A binder at this site has to recognize a surface of mixed chemistry. Exposed loop backbone, a few nonpolar side chains and a run of acidic residues lie close together, and any polar group that gives up its water on binding needs a partner in return. The surface belongs to a MarR family protein from Lachnospiraceae, and the binder is a nanobody of 123 residues.

Target sequence: MTEQIANGKTKILDFGLEEMQFYRGEIHMIKMVGDHPGIFISEMARGFNVTRAVVAKTVRKLEVHGFLEKKEDDEDKKRFCLFLTEKGKMAYKHI

Starting nanobody: QVKLEESGGGSVQAGGSLRLSCAASGHTDSHYYMGWFRQVPGKEREGVARISTSIGLPWYADSVRDRFTISQDNAKNTVYLQMNSLKLEDTAIYYCTLIRYGRGSSRKPIRVWGQGTQVTVSS

Predicted structure:
């Protein structure tokens, strides 16, 4: 309880596989992708008023841990759309 | 079904301006994106601009950034593309599009296209 508050992290309860901790910004990005499937990194950066580099770093972490995935846009292959994985959807529901 | 009605377009000299409009009918309040792609015959179509209609976030291709502005009129379910400082390379057929993604990447998106509008920029 107090560890979550003191560190600015929110402990995500069991997903059946592992115990995870998220920073507030990571939770916000999971929520943004859940609310806006197919969002670009640049759109998310504008929405959070941060650089694309900050968003890209966080997206990469969430992707490596299996919460987000990228998919090429179906009509503009130079762009990647962001989606929640099934694990990401479970985290999204707790937010 | 969602239908898109496009208007605007035409011919202008380089440096001129045009405004495209695209009105959506039959859409829901679900989150979706509206915007434009363009295509020069014999080449792949490319994204130009889009807007997230629920929160108003615009996106622009690098080639049009600072010259084109996308905006929306929620009361009319209409988006606009203001094209300023037009260049010869902006000549193309411009297609309005609407896309709504499923929550996961495995769900096929619902995409609708307008009929296309010719934009011709001459020197």
């Amino acid at each position: 309880m107090t560890e979550q508050i003191a560190n600015g992290k929110t402990k995500i309860l069991d997903f059946g596989l592992e115990e995870m901790q998220f920073y507030r910004g990571e939770i916000h990005m999971i929520k943004m992708v859940g609310d806006h499937p197919g969002i670009f990194i640049s759109e998310m950066a504008r929405g959070f008023n941060v650089t694309r580099a900050v968003v890209a770093k966080t997206v990469r972490k969430l992707e490596v841990h299996g919460f987000l995935e990228k998919k090429e846009d179906d009509e503009d292959k130079k762009r990647f759309c962001l989606f929640l994985t099934e694990k990401g959807k479970m985290a999204y529901k707790h937010i | 079904q969602v239908k898109l009605e496009e208007s605007g377009g035409g011919s202008v000299q380089a440096g001129g301006s045009l405004r495209l409009s695209c009105a959506a009918s039959g859409h829901t309040d679900s989150h979706y994106y509206m915007g434009w792609f363009r295509q020069v015959p014999g080449k792949e179509r490319e994204g130009v601009a889009r807007i997230s209609t629920s929160i108003g976030l615009p996106w622009y291709a690098d080639s049009v950034r600072d010259r084109f502005t996308i905006s929306q009129d929620n009361a009319k379910n209409t988006v606009y593309l203001q094209m300023n400082s037009l260049k010869l390379e902006d000549t193309a057929i411009y297609y309005c599009t609407l896309i709504r993604y499923g929550r996961g990447s495995s769900r096929k998106p619902i995409r609708v296209w307008g009929q296309g509008t010719q934009v011709t920029v001459s020197s």

Every structure here, and every gain, loss or tie, is a computational estimate rather than a measurement. Residues are numbered sequentially along each chain, without an antibody numbering scheme.

In the starting model, the binder's Tyr33 (CDR1) hydrogen-bonds to the backbone of the target loop running from His36 to Phe40. CDR2 meets the same loop and the target helix bearing Glu43 and Arg46. CDR3 reaches the target's Pro37, Phe83 and acidic loop, Asp73 to Asp76, which framework residues also touch. Each variant is built on the incumbent, the best design so far, and compared with it.

So here's the deal with S52P+G104N: it is predicted to bind worse than the starting design, which remains the incumbent. In CDR2, Ser52 grazes the target's His36, whereas proline makes no lasting contact. Asn104 in CDR3 only brushes the target around Phe83 and Lys89. The binder's His31 and Pro58 also lose their packing against the target's His36 and Arg46. Both mutations restrict the backbone, and either could be responsible.

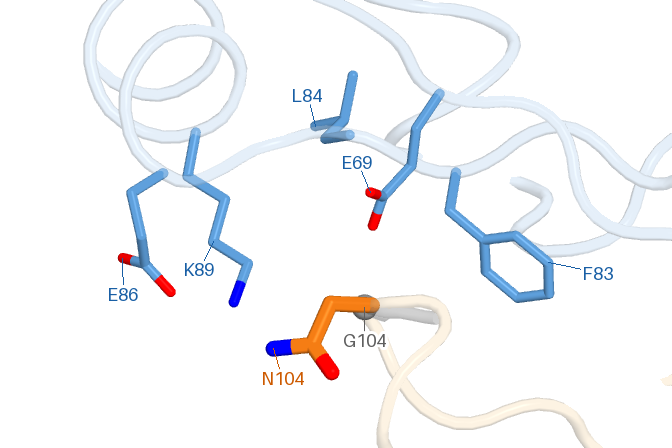
G104N beside target Glu69, Phe83, Leu84, Glu86 and Lys89, with the old side chain gray, the new one orange and target residues blue, as in all close-ups. Here and below, any dashes link polar atoms that lie close in one sampled model; the text follows the consensus of the predictions, so the two can differ.

In simulations of the complex, I99L+G104T is predicted to bind far less favorably than the incumbent. Both sites are in CDR3. Leu99 skims the target's Asp73 where isoleucine skims Asp74, and Thr104 gains packing against the target's Lys89, but the binder's Arg111 loses its salt bridge to Asp74. That loss may contribute, though the contacts hardly explain so large a drop.

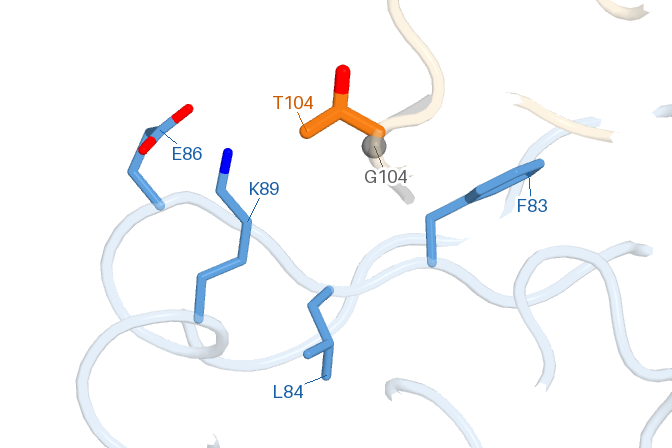
G104T beside target Phe83, Leu84, Glu86 and Lys89.

For Y101D+R103K, the interface is predicted to be far worse. In the incumbent's CDR3, Tyr101 lies against the target's Pro37, Gly38, Cys81 and Phe83 and hydrogen-bonds to Asp73, while Arg103 bonds to the target's Tyr92 and Gly34 backbone. The variant cannot be placed reliably, so its contacts are unknown. A small carboxylate is plausibly a poor substitute for a ring on this largely nonpolar patch.

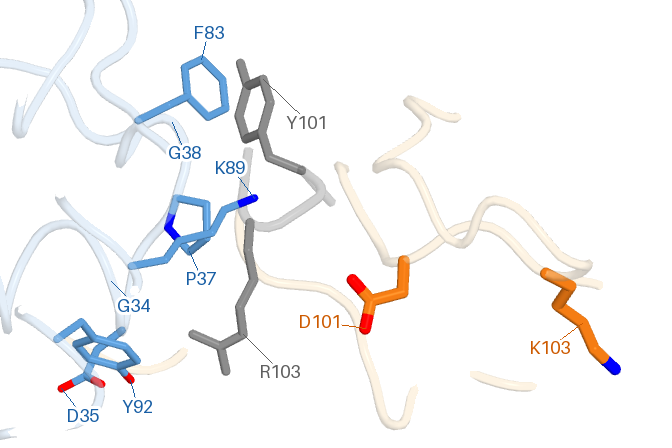
Y101D+R103K laid onto the earlier design's pose, near target Gly34, Pro37, Gly38, Phe83 and Tyr92.

Following Y101Q+G102E, predicted binding is greatly reduced, again without a dependable binding geometry. Glutamine can hydrogen-bond but lacks the broad face of Tyr101. Glutamate adds charge where the binder's Gly102 lightly touches the target's Pro37 and Phe83. Losing the ring is the common thread with the previous variant, although neither isolates it.

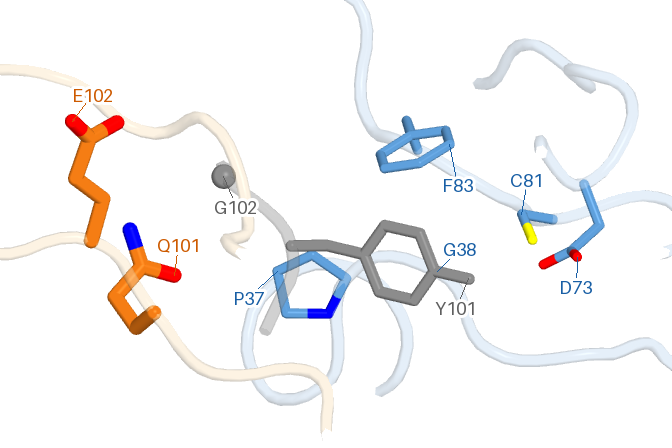
Y101Q+G102E laid onto the earlier design's pose, near target Pro37, Gly38, Asp73, Cys81 and Phe83.

Here's the deal with L57I+G102D: it is predicted to bind better, and it becomes the incumbent. Ile57 in CDR2 keeps leucine's packing on the target's Glu43 and Arg46 but drops Gly47. Asp102 has no persistent target contact. The binder's Pro109 comes to rest on the target's Asp74, while Tyr101 lets go of Asp73 and Cys81, and Arg107 nears the like-charged target Lys71. These mixed changes do not explain the gain; a shift in loop conformation is one possibility.

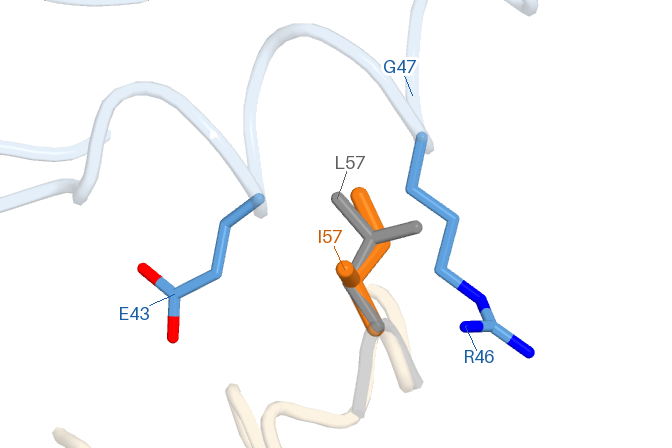
L57I beside target Glu43, Arg46 and Gly47.

In simulations, Y101T+P109R is expected to bind far less favorably than the incumbent and finds no trustworthy placement. Threonine is too short to cover the target's Pro37, Gly38 and Phe83 as Tyr101 does. Arginine might seem a natural partner for the target's Asp74, but replacing Pro109 also removes a restraint on CDR3. Either change could contribute.

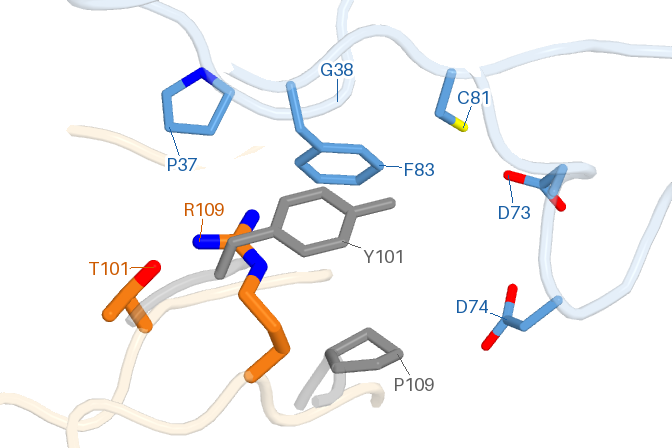
Y101T+P109R laid onto the earlier design's pose, near target Pro37, Gly38, Asp73, Asp74 and Phe83.

For Y33L, the modelled interface is far worse, and the binder's position becomes uncertain. Tyr33 hydrogen-bonds to the backbone of the target's His36, Pro37 and Ile39 and lies against Gly38. Leucine is hydrophobic but has neither a ring nor a hydroxyl. This single mutation shows that the prediction depends on Tyr33, probably because it holds a polar group precisely against that backbone.

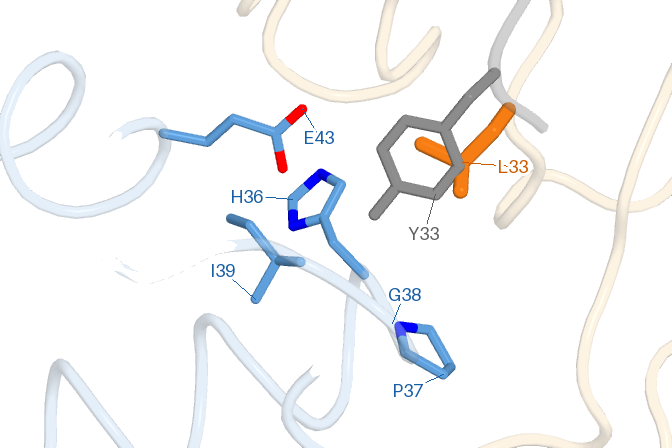
Y33L beside target His36, Pro37, Gly38, Ile39 and Glu43.

Following S105N, predicted binding is essentially unaltered, and the incumbent stays. Neither serine nor asparagine at this CDR3 position holds a steady contact in these models, so exchanging small polar groups probably costs little. The binder's His31 regains its packing on the target's His36 without evident benefit.

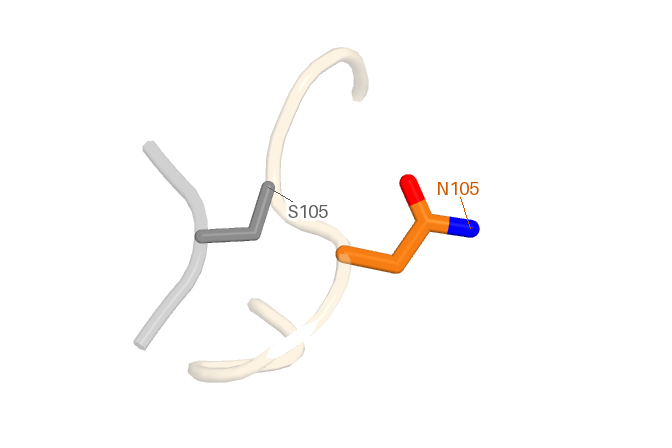
S105N, with the old binder laid onto the new pose and no target residue close enough to draw.

The deal with Y33Q+R111Y is that it is predicted to bind far worse, with no reliable arrangement of the complex. Glutamine offers hydrogen bonding but lacks the reach and rigidity of Tyr33. In CDR3, tyrosine cannot reproduce the salt bridges from Arg111 to the target's Asp73 and Asp74. Since losing Tyr33 alone can be this damaging, we cannot judge the cost of losing Arg111.

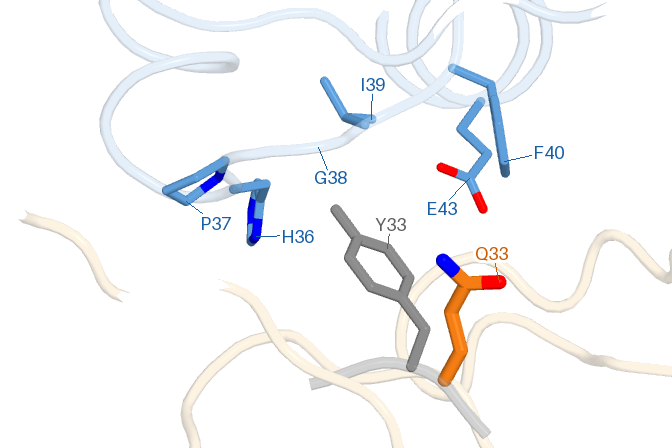
Y33Q beside target His36, Pro37, Gly38, Ile39, Phe40 and Glu43.

In simulations, S52V+G104D is predicted to bind more favorably than the incumbent and replaces it. Where Ser52 only grazes the target's His36, valine sits against both His36 and Glu43. Asp104 gives up glycine's backbone hydrogen bond to the target's Lys89 and stays only loosely near it. The binder's Tyr33 and Ile55 gain packing on the target's Ile39 and Met32, and Arg107 leaves the like-charged Lys71. Better filling near His36 and more favorable charge near Lys89 are both plausible, and the pair shares the credit.

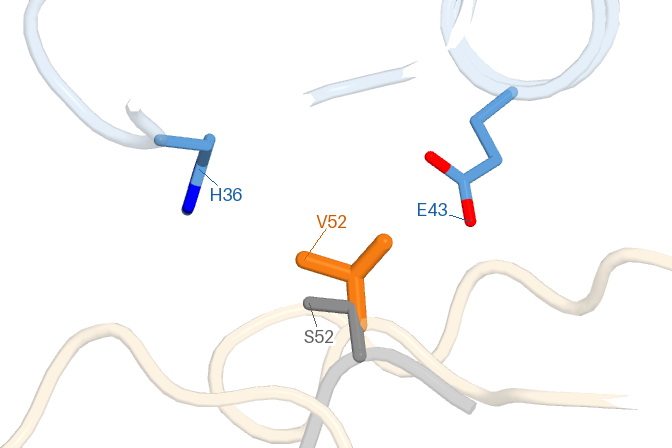
S52V beside target His36 and Glu43.

For R103T+S105N, the interface is predicted to bind about the same, so neither mutation is kept. Thr103 loses arginine's hydrogen bond to the target's Gly34 backbone. Ser105, which in this incumbent engages the target's Glu69, Lys71 and Phe83, becomes an asparagine with no stable partner. The binder's Arg107 picks up a salt bridge to Glu69, so the lost contacts may be either minor or compensated.

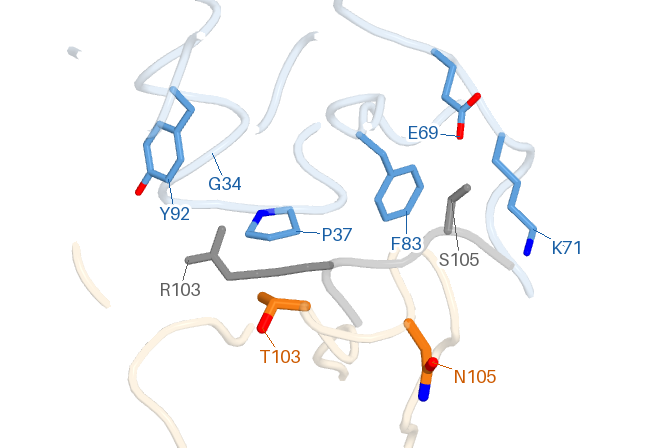
R103T+S105N beside target Gly34, Pro37, Glu69, Lys71, Phe83 and Tyr92.

Following R107Y, predicted binding is enhanced, and this variant becomes the incumbent. Arg107 in CDR3 has no consistent contact, whereas tyrosine settles against the target's Pro37, Phe83 and Lys89. Proline, a phenyl ring and the methylenes of lysine all suit an aromatic partner, which likely explains the gain. The binder's Ser106 adds a backbone hydrogen bond to the target's Lys71, while Tyr101 and Ser105 lose their bonds to Asp73 and Glu69.

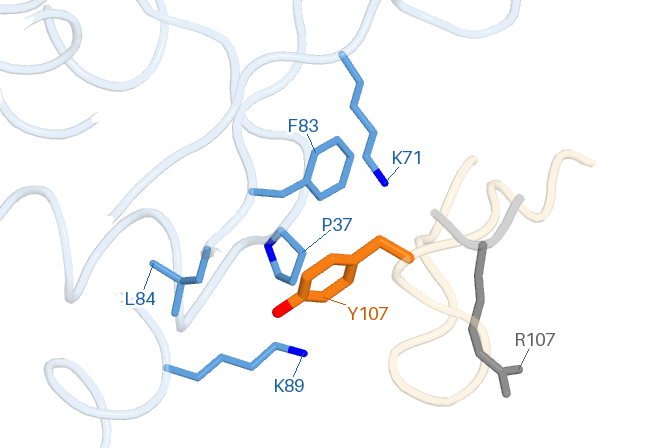
R107Y, with the old binder laid onto the new pose, beside target Pro37, Lys71, Phe83, Leu84 and Lys89.

Here's the deal with R103P: it is predicted to bind about the same, and the incumbent stands. Proline gives up Arg103's hydrogen bond to the target's Gly34 backbone and its packing on Pro37, and merely brushes Lys89. Together with the threonine variant, this suggests that the arginine is dispensable despite its well-formed contacts.

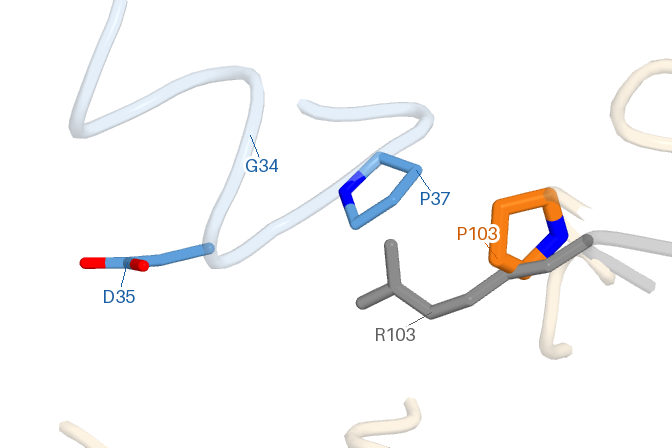
R103P beside target Gly34, Asp35 and Pro37.

In simulations, Y33K+Y101W is computed to bind far less favorably than the incumbent. Trp101 covers the same target residues as tyrosine: Pro37, Gly38 and Phe83. Lys33 forms a salt bridge with the target's Glu43 and bonds to the Gly38 backbone, but loses tyrosine's bonds to His36, Pro37 and Ile39. The binder's Arg50 and Ser54 also lose hydrogen bonds to that loop. The disrupted network points toward Lys33, though tryptophan is not tested alone.

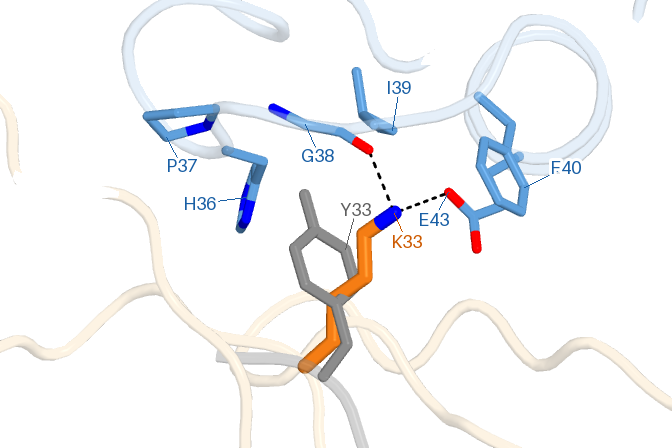
Y33K beside target His36, Pro37, Gly38, Ile39, Phe40 and Glu43.

For P109L, the modelled interface binds worse. Leucine touches the target's Asp74 just as proline does, and the binder's Arg103 gains a bond to the Asp35 backbone. However, the binder's Ser106 loses its hydrogen bond to Lys71, and framework Phe37 comes away from Asp76. Proline may therefore matter more for shaping CDR3 than for its own contact.

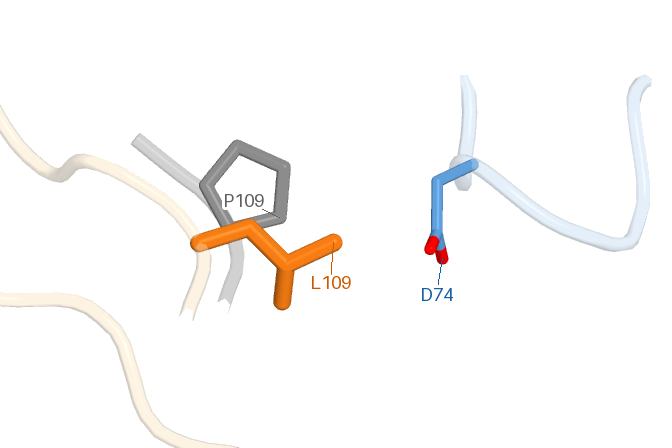
P109L beside target Asp74.

Following R50G+I57M, predicted binding is sharply reduced, and no convincing complex emerges. Arg50 in CDR2 forms a salt bridge with the target's Glu43, hydrogen-bonds to the Gly38 backbone and leans on Phe40. Glycine can replace none of this side-chain chemistry. Methionine puts a more flexible chain where Ile57 meets the target helix. Losing the arginine is the likelier cause, but it is not isolated.

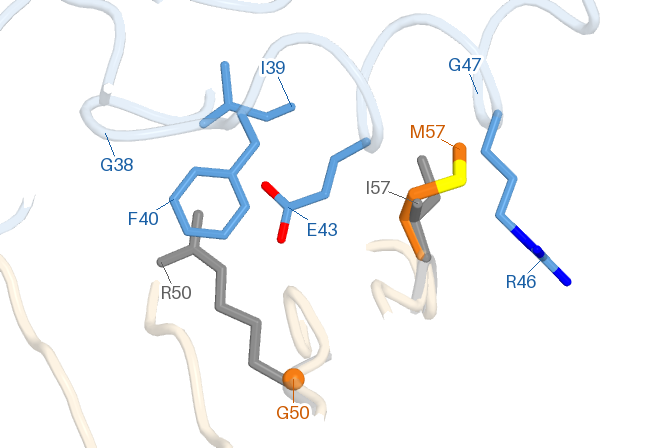
R50G+I57M laid onto the earlier design's pose, near target Gly38, Phe40, Glu43, Arg46 and Gly47.

The deal with V52A+Y107F is that it is predicted to bind about as well as the incumbent, which is retained. Phe107 keeps the contacts with the target's Pro37, Phe83 and Lys89, suggesting that the ring matters more than the hydroxyl. Ala52 loses valine's packing on the target's His36 and Glu43 with no evident net cost, a reason not to credit valine alone for the earlier gain.

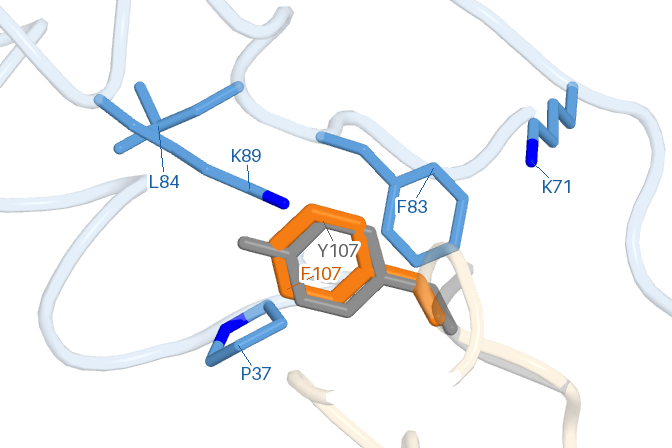
Y107F beside target Pro37, Lys71, Phe83, Leu84 and Lys89.

In simulations, R50T+R111V is expected to bind far less favorably than the incumbent, and its placement is unresolved. Short, neutral side chains replace the arginines that pair with the target's Glu43 and with Asp73 and Asp74. Losing that charge complementarity is a reasonable explanation, although we cannot divide the penalty between the two sites.

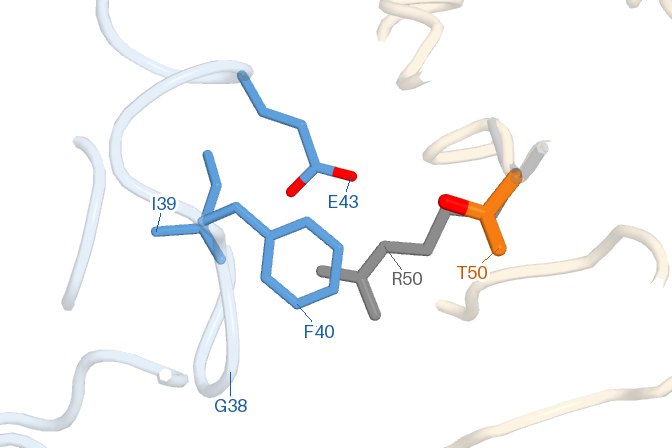
R50T laid onto the earlier design's pose, near target Gly38, Ile39, Phe40 and Glu43.

For I55L, the interface is predicted to bind about the same, and the mutation is not kept. Leucine at this CDR2 position preserves the contact with the target's His36 and adds Met32, while the binder's Ser106 loses its bond to Lys71. Either aliphatic shape appears to fit.

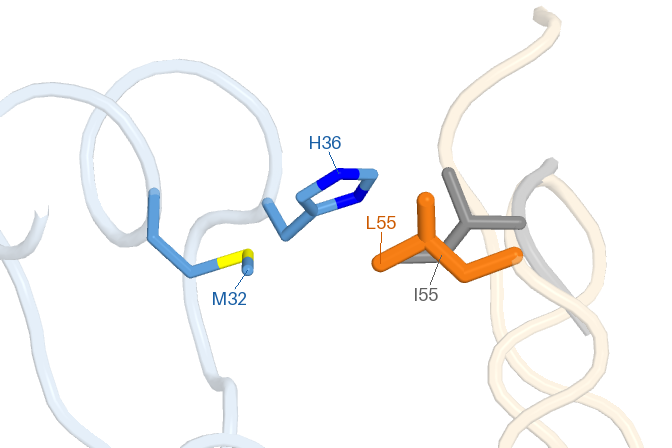
I55L beside target Met32 and His36.

The best design overall carries S52V+L57I+G102D+G104D+R107Y. It is predicted to bind far better than the starting nanobody, and its interface is modelled with confidence.

Final sequence: QVKLEESGGGSVQAGGSLRLSCAASGHTDSHYYMGWFRQVPGKEREGVARIVTSIGIPWYADSVRDRFTISQDNAKNTVYLQMNSLKLEDTAIYYCTLIRYDRDSSYKPIRVWGQGTQVTVSS

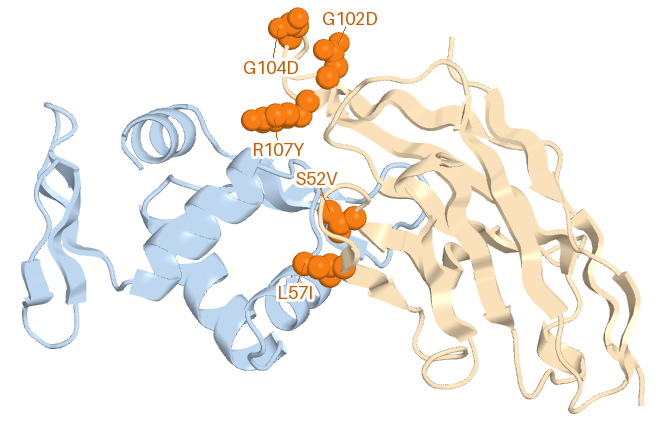
The whole final complex, with the target pale blue, the binder pale orange and the side chains that differ from the start as orange spheres.

The predictions favor a binder that grips the target loop from His36 to Phe40. Tyrosine at binder position 33 has the clearest support, supplying a rigid ring and hydrogen bonds to exposed backbone. They also favor aromatic rings at binder positions 101 and 107, covering the target's Pro37 and Phe83. Tyrosine is the supported choice at 101, while phenylalanine also appears to serve at 107. Arginines at binder positions 50 and 111 complement the target's Glu43 and acidic loop, although the evidence for them, as for Tyr101, comes from paired mutations.

Around this core, the models favor proline at binder position 109 and aliphatic side chains at 55 and 57, where unchanged Trp59 lies nearby against the target's Phe40. Val52, Asp102 and Asp104 belong to favorable pairs without individual proof, and positions 103 and 105 look tolerant. The changes to avoid are replacing Tyr33, putting small or polar non-aromatic residues at 101, stripping out the salt-bridging arginines, and giving up Pro109 for a side chain that merely makes the same contact.